Mutating a minibinder against single-stranded DNA-binding protein

Target, single-stranded DNA-binding protein: MASVNKVILIGNLGQPPDVRITNSGSKVAEISLATTSYFTRDNERVEKTQWHTVTLWNKLAEIVERYTGKGSSVYIEGRLETEKWQDQNGQNRYTTKVIAESIQLLGSNTRR

Starting binder: SDDEEEGLTPEERAEARRMYRVMRAEAAKNPNADPVEIARIIIRALRRAQERNPALADVKLRAVRRELRRRGILQ

Predicted complex (target, then binder):
């Protein structure tokens, strides 16, 4: 192992997974995952929500497709991947996403 | 109030208590673990419990969710 690139998230889906099949026949899903942290600013407790784009492939994509929806809680282990692209004005843009390597479903408020 | 006891049969309640005991014992083996490592320990405990005995899977999961909430790791 030449380096470490590890992400660990526990959070909630903001909407149902977006699932598709690639031209090569692989299943891919994208979820938007909210995490909440707390910190002090000007002697007040502030809640901050961060949104993470998580891409899941194949077996993991099938799991989120079948068993999650808006508000579902999940535990994700994965890695960061940043894509550089140019917008219509020629400006460099960067999109950072998490590539899931494992998932644990943690249920939702509307289940059993 | 305690969500783990709502609507559980005696068998389900016993399984939930067993799951809490396992999670807490595993966490105690690493008393300096930060919240991230605690979460990983708890998830690993769940997976091992499901592999050993898949019965009452939803009960085990509810116990995990409750323990993560108690520790401030899950909302």
């Amino acid at each position: 192992m030449a380096s470490v690139n590890k992400v660990i998230l526990i959070g909630n889906l903001g909407q149902p997974p977006d699932v598709r099949i690639t031209n090569s026949g692989s299943k891919v899903a994208e979820i938007s995952l909210a995490t909440t942290s707390y910190f002090t600013r000007d002697n007040e407790r502030v809640e901050k929500t961060q949104w993470h784009t998580v891409t899941l492939w194949n077996k993991l994509a099938e799991i989120v497709e079948r068993y999650t929806g808006k508000g579902s809680s999940v535990y994700i282990e994965g890695r960061l991947e940043t894509e550089k692209w140019q917008d219509q004005n020629g400006q460099n843009r960067y999109t950072t996403k998490v590539i899931a390597e494992s998932i644990q479903l943690l249920g939702s408020n509307t289940r059993r | 109030s305690d969500d783990e006891e709502e609507g559980l049969t005696p068998e389900e309640r016993a399984e939930a208590r067993r799951m809490y005991r396992v999670m807490r014992a595993e966490a105690a083996k690493n008393p300096n673990a930060d919240p991230v490592e605690i979460a990983r320990i708890i998830i690993r405990a769940l997976r091992r419990a499901q592999e050993r005995n898949p019965a009452l899977a939803d009960v085990k999961l509810r116990a995990v969710r409750r323990e993560l909430r108690r520790r401030g790791i899950l909302q």

The site lies mainly on the target's strands. From binder helix 2, V36 and R40 rest on target I8, R40 forms a salt bridge with target E77, I43 covers target Y75 and Q104, and L46 also meets that glutamine. From binder helix 3, L61 and L68 lie against target L106, while the binder's tail reaches target I10, T36 and Y38. All structures and outcomes here are computed, and nothing was measured. Residues belong to the binder unless marked as the target's.

1. What does A39L/L46K/R47K do to the starting design? Result: It is predicted to weaken binding greatly. Originally, A39 grazes target I10 and Y75, L46 meets target Q104, and R47 hydrogen-bonds to the backbone of target I103. The candidate cannot be placed reliably, so crowding at position 39 and lysine's shorter reach at 47 are only possible causes.

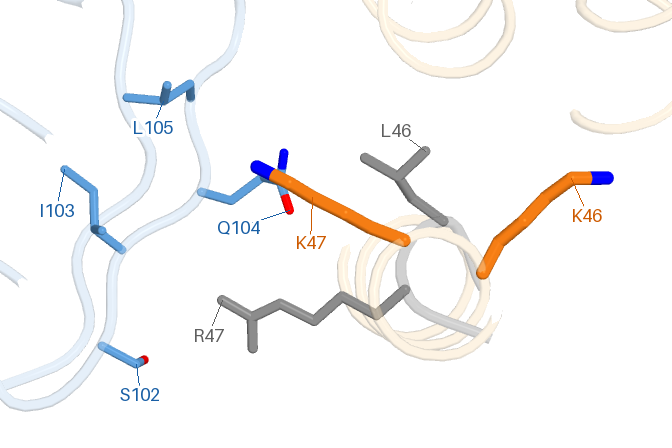
R47K and L46K are overlaid on the earlier pose near target I103 and Q104, with old side chains gray, new ones orange and target residues blue. Each close-up shows one of several predicted models, with close polar atoms joined by dashes; only those that persist from model to model count as bonds in the text.

2. How does I43L/L61M/L68Q compare with the current lead? Result: It scores far below the lead, still the starting design. No dependable complex emerges. All three original side chains make nonpolar contacts, so reshaping them and putting polar glutamine beside target L106 may spoil the fit.

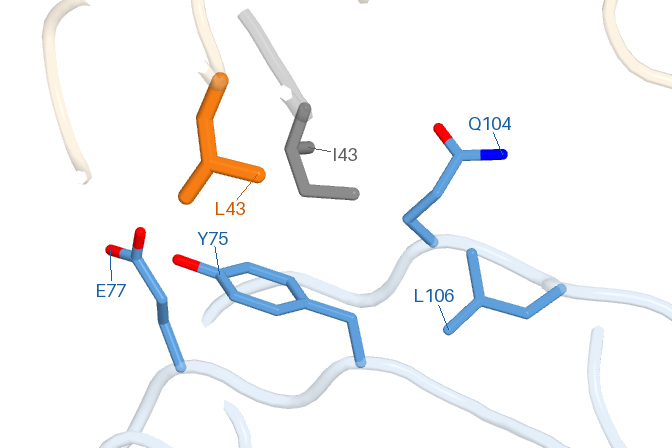
I43L is overlaid on the earlier pose near target Y75 and Q104.

3. Does R40F/L68M help or hurt? Result: It is expected to hurt. F40 touches target I8 and Y75 but gives up the salt bridge to target E77, and V36 leaves target I8. M68 keeps target L106 and adds target I10, while R65 gains target G107. The added packing apparently cannot repay the losses.

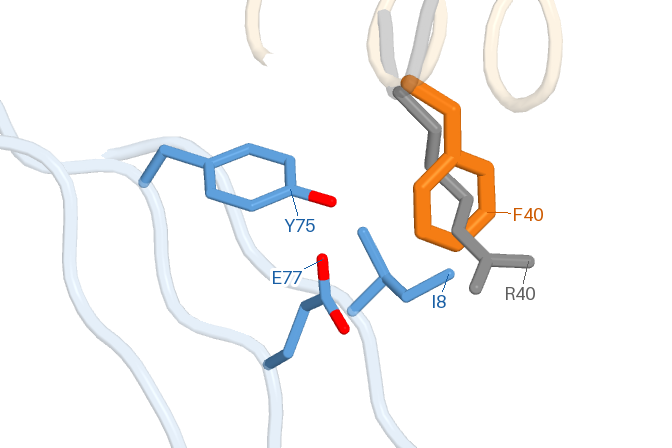
R40F is shown with target I8, Y75 and E77.

4. What follows from R40N/R65T/L74D? Result: Predicted binding weakens sharply. The binder's position becomes uncertain. Shorter side chains probably cannot keep R40's salt bridge or R65's hydrogen bond to the backbone of target L106, and charged aspartate seems a poor substitute for L74 against nonpolar target I10.

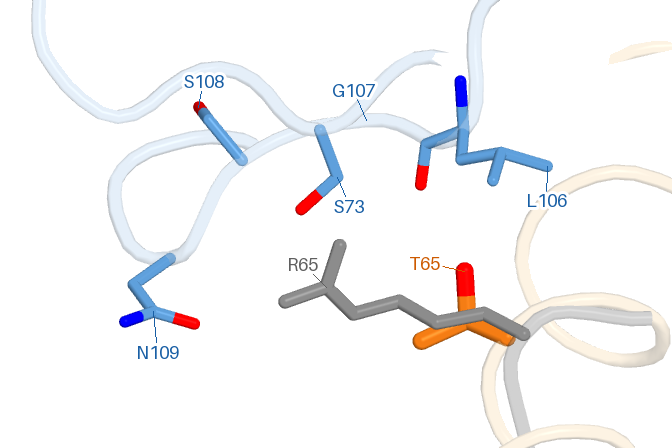
R65T is overlaid on the earlier pose near target L106, G107 and S108.

5. How does I43H/L74F/Q75N fare? Result: It is far inferior by the score. Its contacts cannot be read reliably. Histidine brings polarity to I43's packing site, phenylalanine adds bulk by target I10, and asparagine may be too short for Q75's hydrogen bonds to target T36 and Y38.

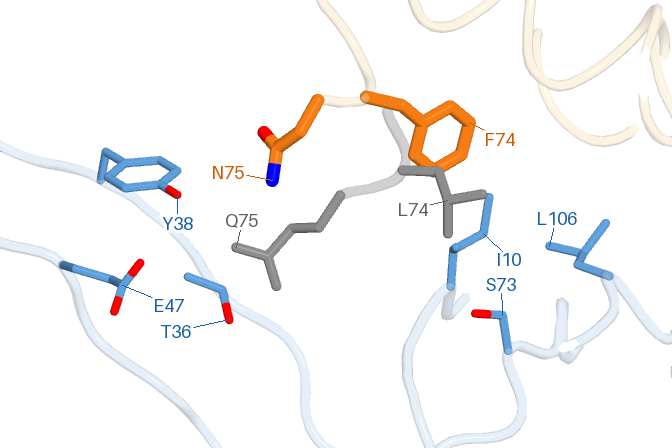
L74F and Q75N are overlaid on the earlier pose near target I10, T36 and Y38.

6. What is the effect of V36Y/I43W/R65S? Result: The combination is predicted to be very harmful. No trustworthy arrangement is found. Large rings may crowd target I8 and Y75, where compact side chains sat, and serine lacks arginine's reach toward the target backbone.

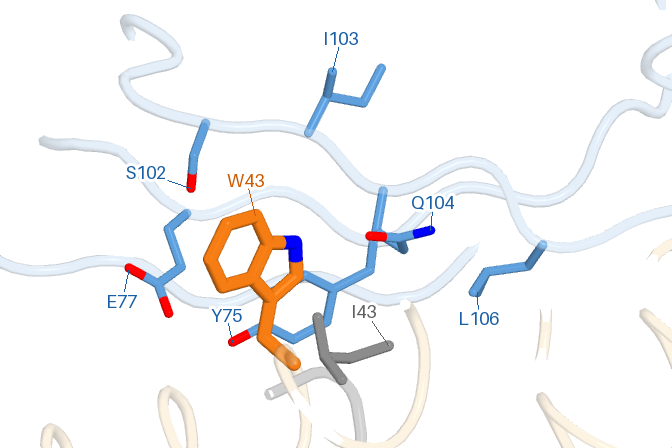
I43W is shown with target Y75, E77 and Q104.

7. What happens with V36A/A39F? Result: It scores far below the current lead. The pair trims the side chain touching target I8 and adds bulk near target I10 and Y75. A gap or a clash could result, but the placement is too uncertain to tell.

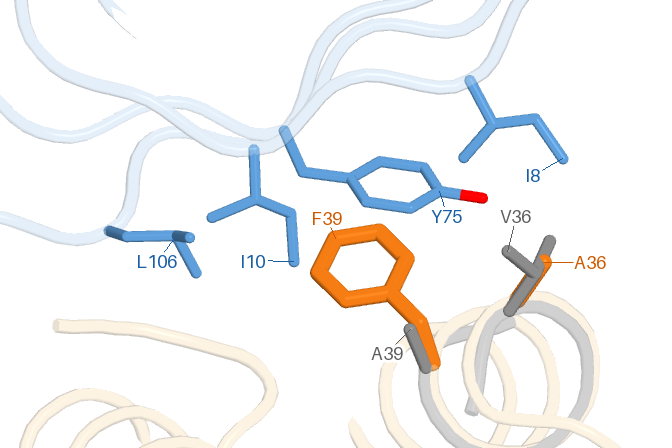
A39F and V36A are overlaid on the earlier pose near target I8, I10 and Y75.

8. Where does A39L/R40K/L68F stand? Result: It is expected to hurt badly. Lysine keeps the charge facing target E77, but with different geometry, and the larger residues at 39 and 68 may crowd target I10 and L106. Without a reliable complex, these remain guesses.

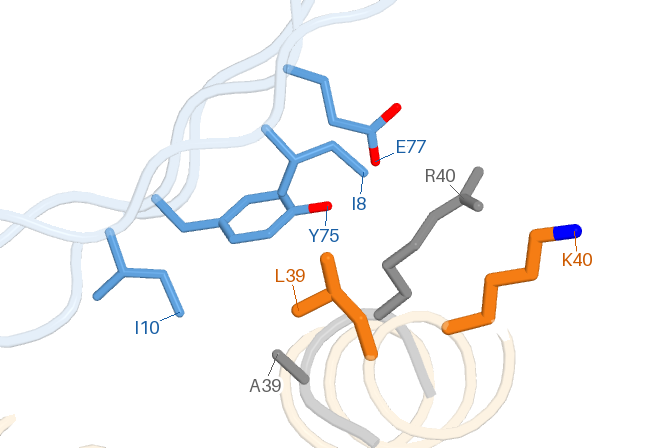
R40K and A39L are shown with target I8, I10, Y75 and E77.

9. How does I43E/L74W perform? Result: It is predicted to weaken binding severely. The binder finds no clear seat. Glutamate would put a charge where isoleucine covers target Y75, and tryptophan may be too large beside target I10.

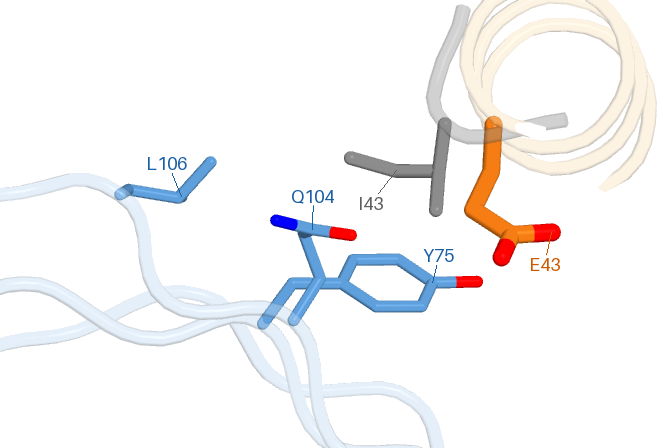
I43E is overlaid on the earlier pose near target Y75, Q104 and L106.

10. What comes of V36L/I42A? Result: The candidate is far inferior by the score. It cannot be positioned with confidence. V36 touches target I8, whereas I42 has no lasting target contact, so shrinking it might instead disturb the binder's own packing.

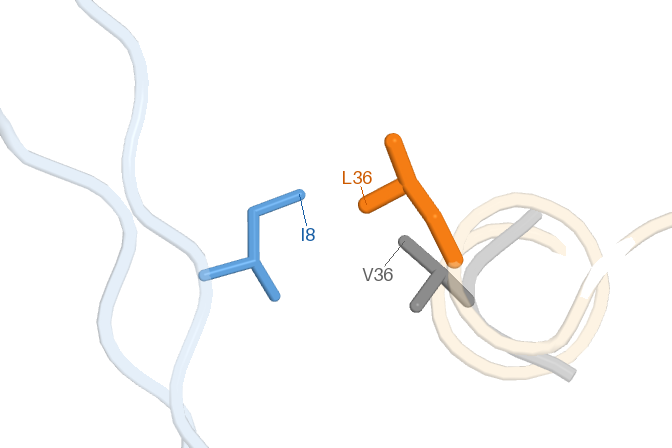
V36L is shown with target I8.

11. Does M23F/L61Q help or hurt? Result: It is expected to help and becomes the current lead. L61 touched target L106, and Q61 lies against both target L105 and L106. R47 gains packing with target Q104, V64 with target L106 and R65 with target S73, although L68 leaves target L106. Glutamine may suit this stretch of exposed strand, but F23, which makes no steady target contact from helix 1, could also contribute.

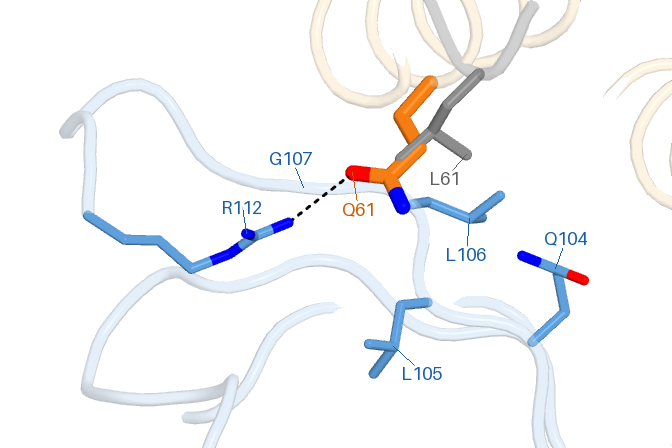
L61Q is shown with target L105, L106 and G107.

12. What does D2L/I43H/L46I do to this lead? Result: It is predicted to be very harmful. No reliable complex forms in the prediction. D2 has no regular target partner, so suspicion falls on altered packing at 43 and 46, around target Y75 and Q104. Candidate 5 also carries I43H, but neither isolates it.

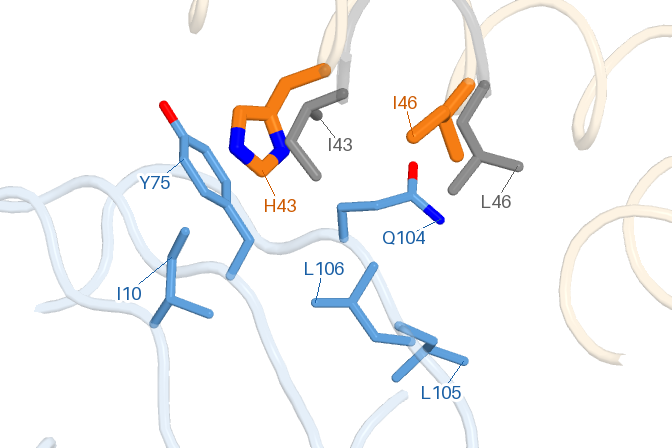
I43H and L46I are overlaid on the earlier pose near target Y75 and Q104.

13. How does R48E/K60Y fare? Result: It scores above the current lead, and both mutations are kept. Neither helical position holds a steady target contact before or after. L74 gains target S73, while packing is lost between R40 and target I8 and between V64 and target L106. These contacts do not explain the gain.

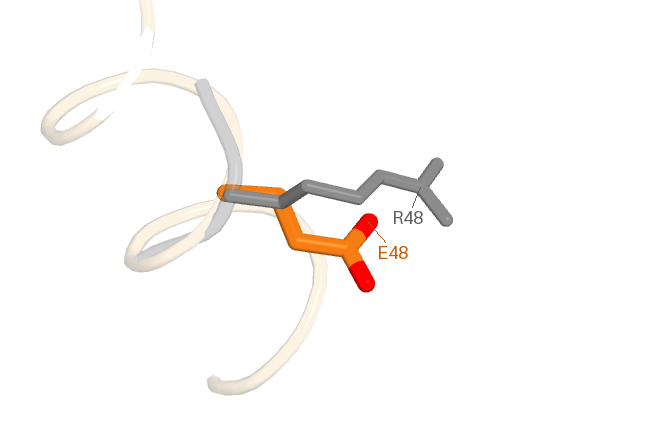
R48E is shown, with no target residue close enough to draw.

14. What is the effect of R17E/A45L/I73L? Result: It is predicted to strengthen binding, and all three mutations carry forward. Positions 17 and 45 stay out of steady contact, and L73 only grazes target I10, where I73 packed. Q50 gains a hydrogen bond to target Q104, perhaps through a shift of helix 2, though no single mutation can be credited.

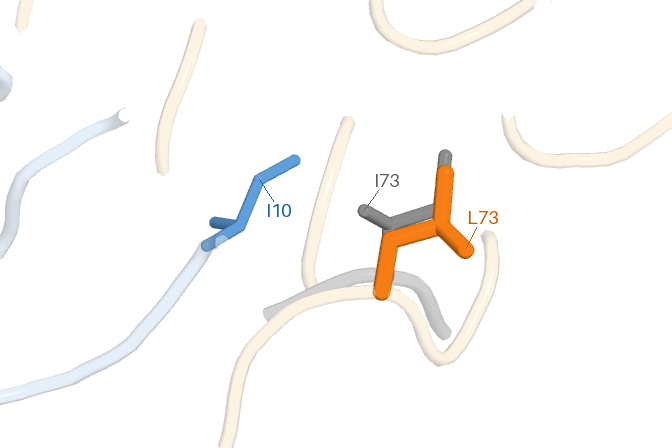
I73L is shown with target I10.

15. Where does R65L/L73F stand? Result: It scores below the current lead. There, R65 lies along target L106, G107 and S108, hydrogen-bonding to the backbone of target L106 and S108 and to target N109. Leucine's side chain cannot make these bonds and merely brushes target S73 and L106. That loss probably outweighs the restored packing of R40 on target I8 and L68 on target L106. Position 73 still only skims target I10.

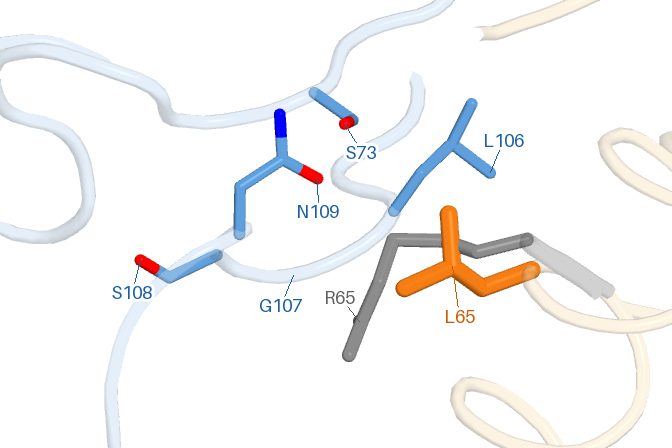
R65L is shown with target S73, L106, S108 and N109.

16. What follows from I43V/Q61A? Result: The pair is expected to hurt. V43 retains target Y75 and Q104, but A61 loses glutamine's hydrogen bond to the backbone of target L105 and scarcely reaches target L106 and G107. R47 also stops packing against target Q104. The contacts point more to position 61, without proving it responsible.

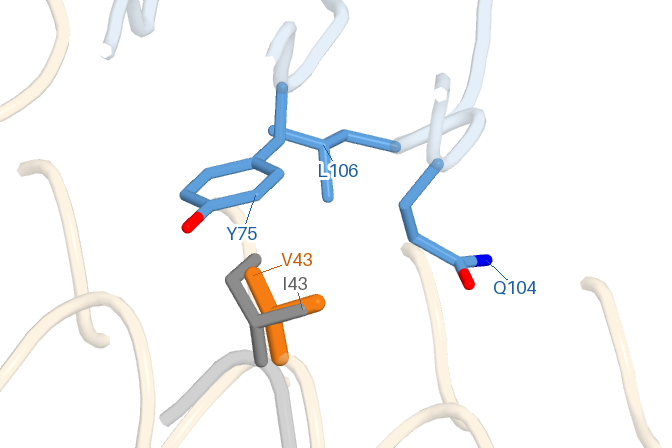
I43V is shown with target Y75, Q104 and L106.

17. How does S1N/Q61Y/R69M compare? Result: It is inferior to the current lead by the score. Y61 spreads over target L105, L106 and G107 but loses the backbone hydrogen bond, and M69 gives up arginine's bond to target N109. Position 1 has no steady contact either way. Extra packing seems a poor trade for these polar bonds.

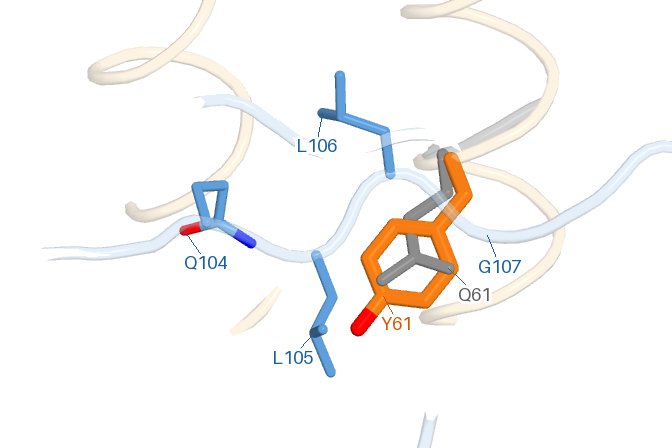
Q61Y is shown with target L105, L106 and G107.

The best design is candidate 14, which carries R17E/M23F/A45L/R48E/K60Y/L61Q/I73L and scores far above the start.

Final binder: SDDEEEGLTPEERAEAERMYRVFRAEAAKNPNADPVEIARIIIRLLREAQERNPALADVYQRAVRRELRRRGLLQ

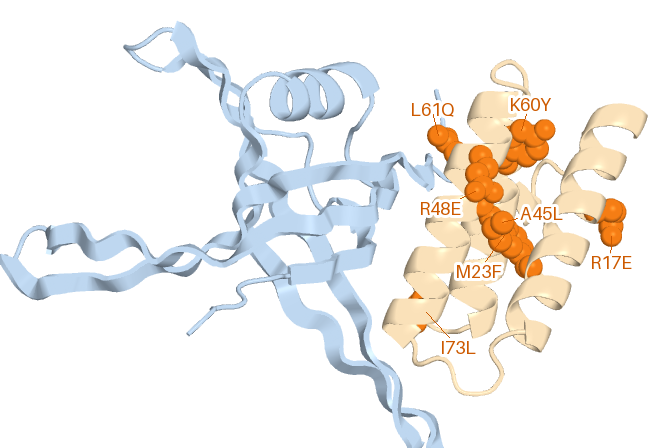
The final complex shows the target in pale blue and the binder in pale orange, with side chains that differ from the start as orange spheres.

The predictions favor nonpolar packing bordered by long polar side chains. The packing comes from aliphatic residues: I43 on target Y75 and Q104, L46 on target Q104, L68 on target I10, and L74 on target I10, G11 and S73. Around it, R40 pairs with target E77, R47 and Q50 hydrogen-bond to target Q104, and Q75 bonds to target T36 and E47. On helix 3, glutamine at 61 and arginines at 65 and 69 supply hydrogen bonds along the target from L105 to N109.

The predictions disfavor combinations that exchange these polar contacts for hydrophobic ones, enlarge A39, or replace V36, I43, L68 or L74. Positions away from the interface deserve attention too, since every improved candidate changes at least one. Because mutations always come in groups here, each single-position preference remains an inference.